User: The target is a DUF1488 domain-containing protein from Paraburkholderia.

Target sequence: MDTTFIRLSRPFFDRHDALCFSAYAFGWGYCAFSLDPTVADEALGRAGQSARQRRVGFAVSRARIRDAVRRAVRRGCGERVALDVDDFR

Starting nanobody, numbered sequentially along the chain: EVQLVESGGGLVQPGRSLTLSCAASGFTVSSKDMGWYRQAPGKQRELVAAIYGSSTYYADSVKGRFTISRDNAKNSIYLQMNSLRPEDTALYYCAALDPSAPRFYWGQGTQVTVSS

All structures and outcomes here are computed predictions, not experimental measurements.

Round 1 changes the binder by Tyr52→Asn/Ala95→Ser. In CDR2, Tyr52 hydrogen-bonds to the target's Thr3 backbone and rests against its Thr4 and Phe5. In CDR3, Ala95 grazes target Phe26. How does binding compare with the start?

Reply: It is predicted to be better, so this becomes the parent, the design that further changes build on. Asn52 keeps only the contact with target Phe5, while Ser95 settles against target Phe26. Binder Lys63 gains a salt bridge to target Asp2, and binder Pro102 leaves target Arg7. A closer fit may outweigh the lost hydrogen bond, but neither change can be credited alone.

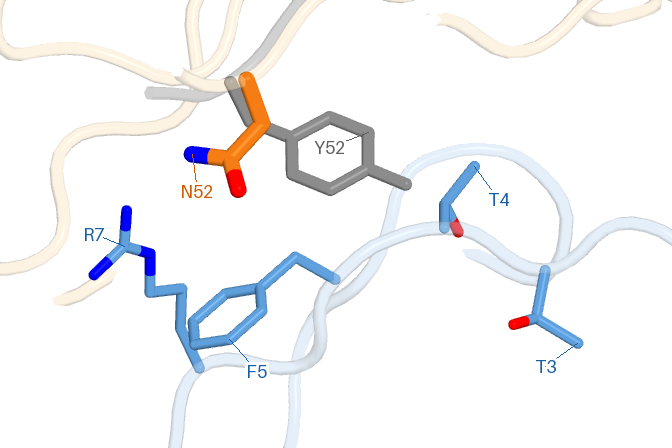
Tyr52→Asn beside target Thr3, Thr4, Phe5 and Arg7, with the old side chain gray, the new one orange and target residues blue. The close-ups each come from a single predicted structure, whose polar contacts are dashed; some don't hold up in repeat predictions, and the text doesn't count them.

User: Round 2 is Ala50→Pro/Tyr57→Asp in CDR2. Ala50 touches target Phe26, and Tyr57 lies against target Asp2 and Thr4. How well does this version bind?

Reply: Probably far less well than the parent, and no reliable binding position is predicted. Proline may distort the binder's strand, or aspartate may be repelled by target Asp2.

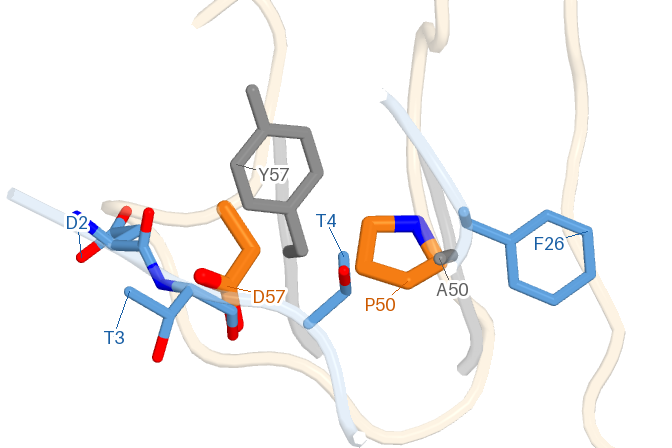
Ala50→Pro/Tyr57→Asp overlaid on the parent's pose, with target Asp2, Thr3, Thr4 and Phe26.

User: Round 3 is Asp33→Gln/Gly35→Leu in CDR1. Asp33 forms a salt bridge with target Arg7 and touches target Phe26, which Gly35 only brushes. Does this make a weaker binder?

Reply: Yes, a much weaker one is predicted, with no dependable model of the complex. Losing the charge pair, crowding target Phe26, or both could be responsible.

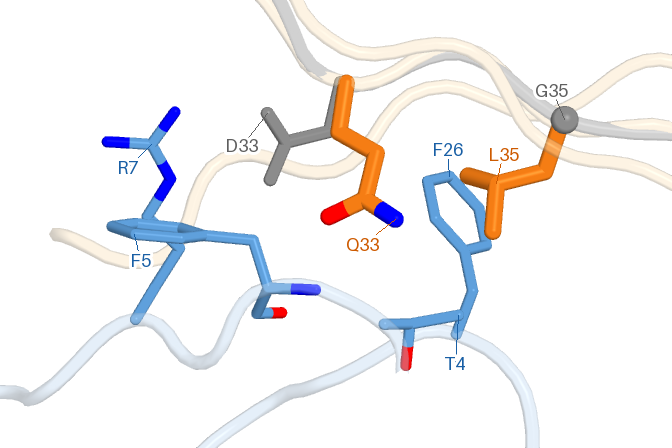
Asp33→Gln/Gly35→Leu overlaid on the parent's pose, near target Arg7 and Phe26.

User: Round 4 is Ala96→Leu, at a CDR3 residue that hardly meets target Phe26. Does it loosen the binder's hold?

Reply: No, the predicted hold is about the same, and the parent stays. Leucine makes equally little contact, suggesting that this side chain points away from the interface.

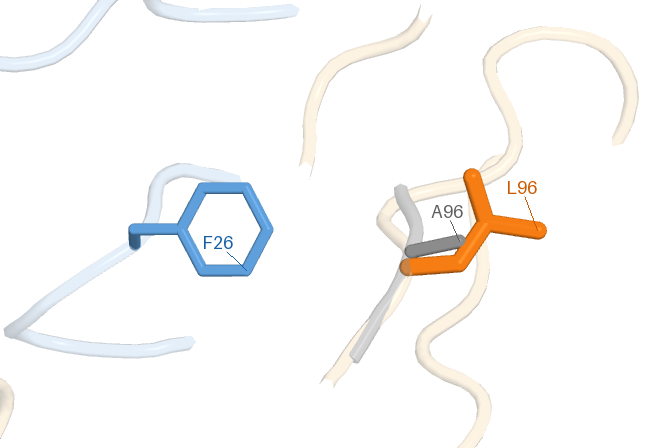
Ala96→Leu with target Phe26.

User: Round 5 is Pro102→Leu in CDR3, where proline sits against target Ser9 and Tyr24. Is binding better, or not?

Reply: Better, the prediction says, and this becomes the parent. Leu102 touches the same residues, while binder Leu97 loses contact with target Arg7. Leucine may fit the surface more closely or relax the loop, but the contacts alone don't explain the gain.

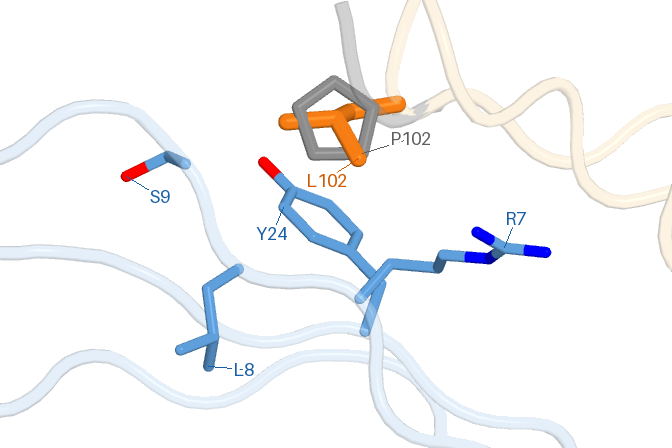
Pro102→Leu with target Arg7, Leu8, Ser9 and Tyr24.

User: Round 6 is Ala96→Met/Leu102→Trp. Ala96 skims target Phe26, and Leu102 meets target Ser9 and Tyr24. Is this likely to harm binding?

Reply: Yes, the predicted harm is large. Met96 remains marginal, while Trp102 adds target Arg7 and Leu8 to its contacts. Since position 96 tolerates leucine, the bulky tryptophan seems the likelier cause, though it isn't tested alone.

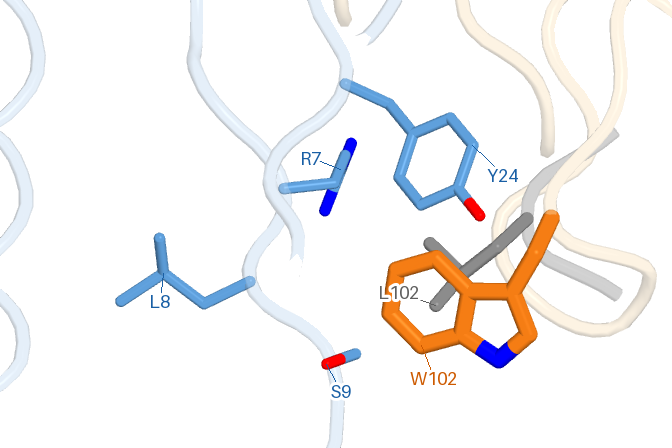
Leu102→Trp with target Arg7, Leu8, Ser9 and Tyr24.

User: Round 7 is Ser95→Met/Leu97→Arg in CDR3. In this parent, Ser95 only grazes target Phe26, while Leu97 lies against target Tyr24 and Phe26. How does the variant compare?

Reply: It is predicted to bind far worse and cannot be placed with confidence. Arginine would bring positive charge near target Arg7, and methionine may overfill a small space.

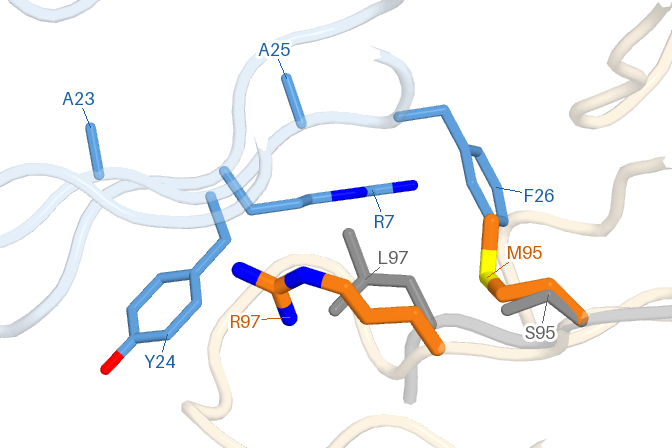
Ser95→Met/Leu97→Arg overlaid on the parent's pose, near target Arg7, Tyr24 and Phe26.

User: Round 8 is Leu97→Met alone, replacing that same leucine against target Tyr24 and Phe26. How well does it bind?

Reply: Far less well, by prediction. Met97 keeps both contacts and reaches target Arg7, while binder Lys63 loses its salt bridge to target Asp2. Branched leucine may fit the aromatic rings better than flexible methionine does.

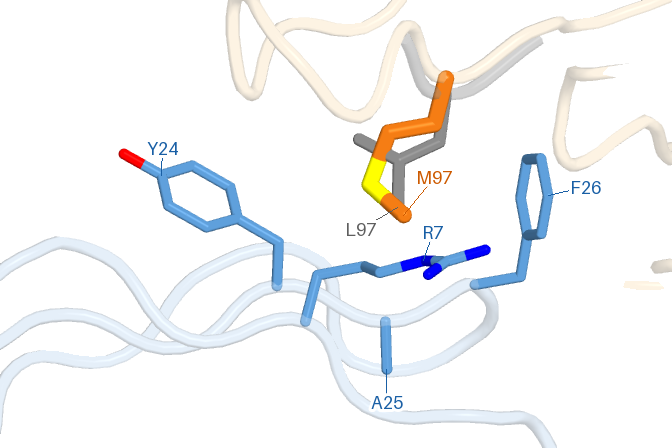
Leu97→Met with target Arg7, Tyr24, Ala25 and Phe26.

User: Round 9 is Gly35→Met, at the glycine just within reach of target Phe26. Is the binder weaker?

Reply: Yes, it is expected to be far weaker, and its placement is uncertain. Having no side chain, glycine probably leaves room for the target's ring.

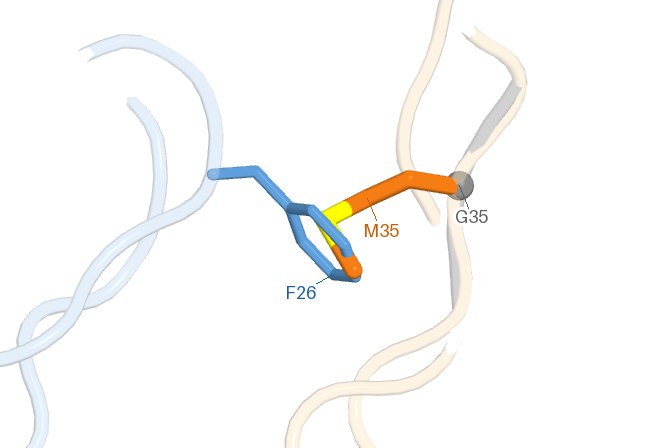
Gly35→Met overlaid on the parent's pose, with target Phe26.

User: Round 10 is Ser95→Ala/Leu97→Phe. Ser95 lightly touches target Phe26, and Leu97 contacts that ring and target Tyr24. Does this reduce the hold?

Reply: Yes, the computed hold drops sharply, with no trustworthy pose. The starting design accommodates Ala95, so I suspect the larger, rigid phenylalanine, although the changes aren't separated.

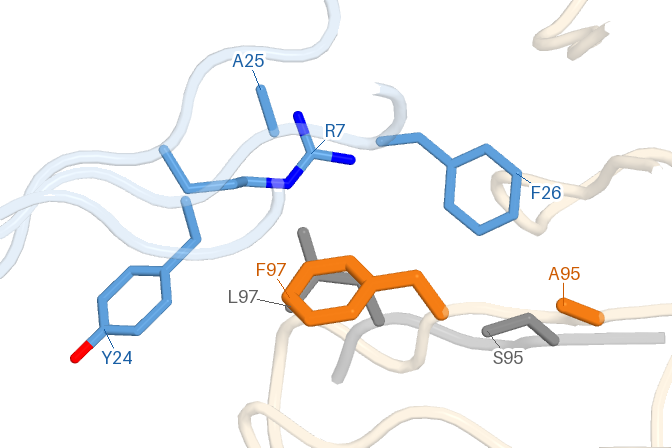
Ser95→Ala/Leu97→Phe with target Arg7, Tyr24, Ala25 and Phe26.

User: Round 11 is Gly35→Leu by itself, again where glycine brushes target Phe26. Is binding better, or not?

Reply: It is predicted to be far worse, with no clear bound arrangement. This change alone could therefore account for round 3, leaving the effect of Asp33→Gln unknown. Like methionine, leucine probably crowds the target's ring.

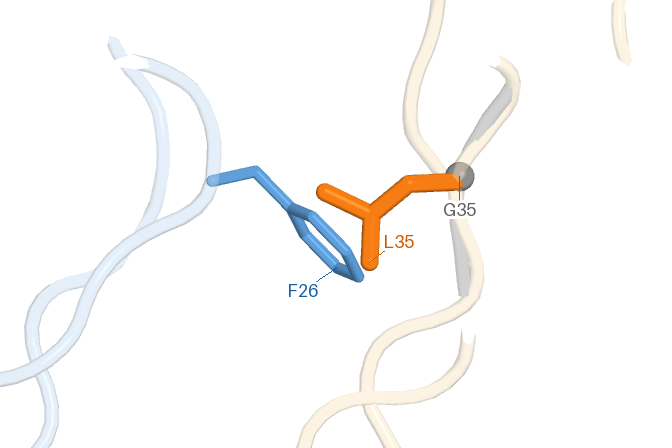
Gly35→Leu overlaid on the parent's pose, with target Phe26.

User: Round 12 is Leu97→Asn/Leu102→Gln. Both leucines touch target Tyr24, with Leu97 also on target Phe26 and Leu102 on target Ser9. Is harm likely?

Reply: Yes, severe harm is predicted, and no convincing complex emerges. Polar amides are costly to bury and probably replace leucine poorly against these rings.

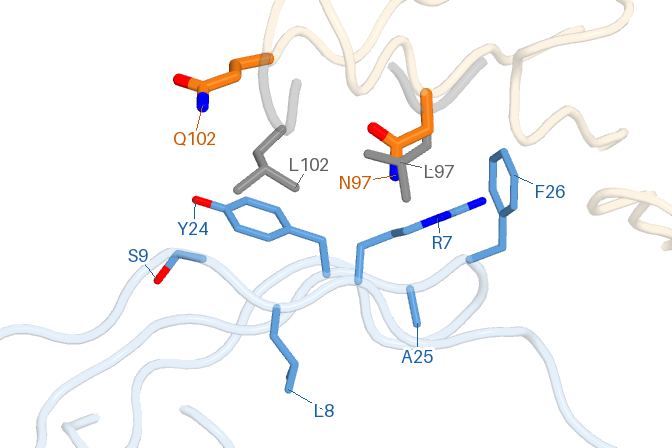
Leu97→Asn/Leu102→Gln overlaid on the parent's pose, near target Ser9, Tyr24 and Phe26.

User: Round 13 is Phe104→Val in CDR3. The phenylalanine covers target Tyr24, Ala25, Phe26 and Gly29. How does this compare with the parent?

Reply: Modelled binding is far worse, and the binder has no well-defined position. Valine is probably too short to span this stretch of the target.

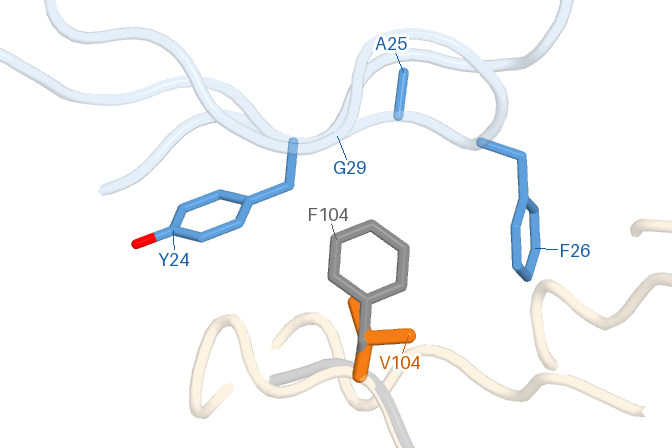
Phe104→Val overlaid on the parent's pose, with target Tyr24, Ala25, Phe26 and Gly29.

User: Round 14 is Tyr57→Ile. This tyrosine now lies along target Asp2, Thr3 and Thr4. How well does the variant bind?

Reply: Less well than the parent, the prediction suggests. Ile57 retains target Thr3 and Thr4, but target Asp2 loses both this contact and its salt bridge with binder Lys63. A broad ring may better support the target's N-terminal segment.

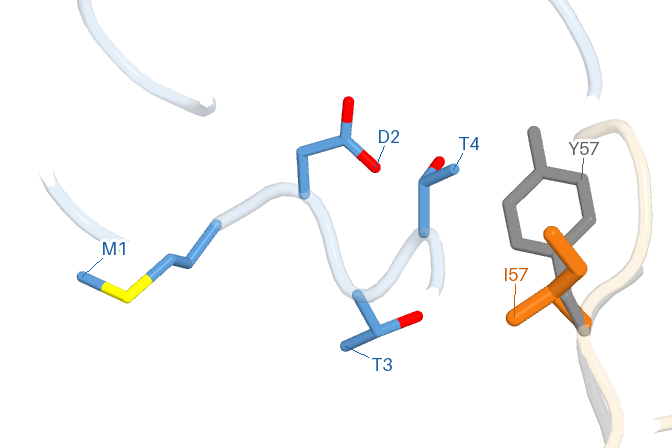
Tyr57→Ile with target Met1, Asp2, Thr3 and Thr4.

User: Round 15 is Met34→Ile/Pro99→Glu. Met34 in CDR1 scarcely reaches target Phe26, and Pro99 in CDR3 rests on target Arg7. Does this weaken the binder?

Reply: Yes, predicted binding is weaker. Ile34 stays marginal, Glu99 adds a salt bridge to target Arg7, and binder Leu97 regains contact with that arginine. These gains don't explain the loss. Proline's rigidity may matter, or isoleucine may disturb the binder's core.

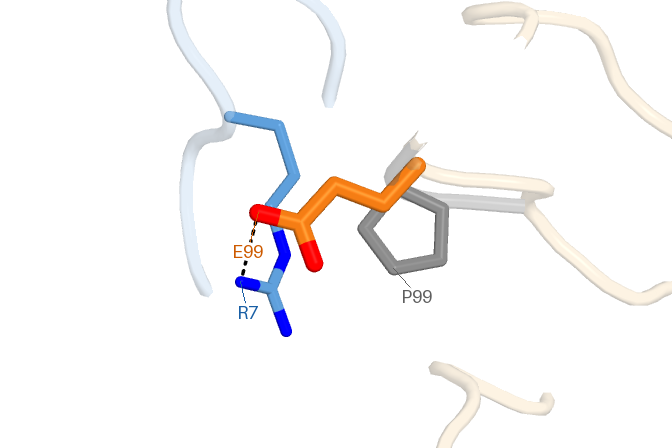
Pro99→Glu with target Arg7.

User: Round 16 is Lys32→Tyr/Phe104→Trp. Lys32 in CDR1 has no consistent target contact, while Phe104 spans target Tyr24, Ala25, Phe26 and Gly29. Is the hold reduced?

Reply: No, the predicted hold becomes firmer, and both changes are kept. Tyr32 makes no lasting contact, and Trp104 covers target Ala25, Phe26 and Gly29. Binder Leu97 trades target Phe26 for Arg7, and binder Lys63 loses its salt bridge to target Asp2. The larger ring may suit the target's loop, though an indirect effect of Tyr32 remains possible.

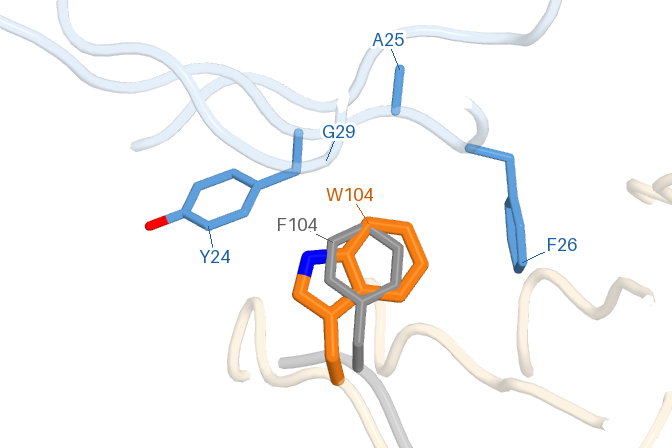
Phe104→Trp with target Tyr24, Ala25, Phe26 and Gly29.

User: Which design comes out best overall?

Reply: The round 16 design, carrying Lys32→Tyr/Tyr52→Asn/Ala95→Ser/Pro102→Leu/Phe104→Trp. It is predicted to bind far better than the start, with a confidently modelled interface.

Its sequence: EVQLVESGGGLVQPGRSLTLSCAASGFTVSSYDMGWYRQAPGKQRELVAAINGSSTYYADSVKGRFTISRDNAKNSIYLQMNSLRPEDTALYYCSALDPSALRWYWGQGTQVTVSS

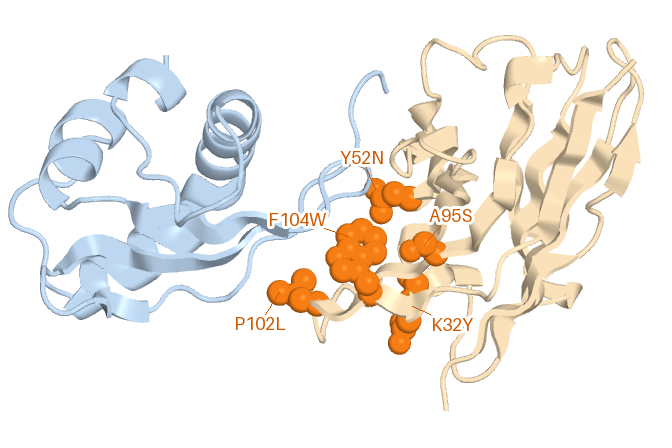
The final complex, with the target pale blue, the binder pale orange and side chains that differ from the start as orange spheres.

User: What does this target want from a binder?

Reply: The predictions favor a pocket around target Phe26, lined by binder Asp33, Tyr37, Leu47, Ala50 and a large aromatic at 104, with Gly35 leaving room. Binder Asp33 also pairs with target Arg7, and binder Tyr37 hydrogen-bonds to the target's Gly27 backbone, though neither interaction is tested alone.

They also favor binder leucines at 97 and 102 against target Tyr24. Binder Pro99 rests on target Arg7, while binder Asn52, Ser55 and the aromatic Tyr57 line the target's N-terminal segment.

In the binder, they argue against bulk at 35, a small side chain at 104, losing the ring at 57, and replacing Leu97 even with another hydrophobic residue. Fit appears to matter more than extra contacts or salt bridges.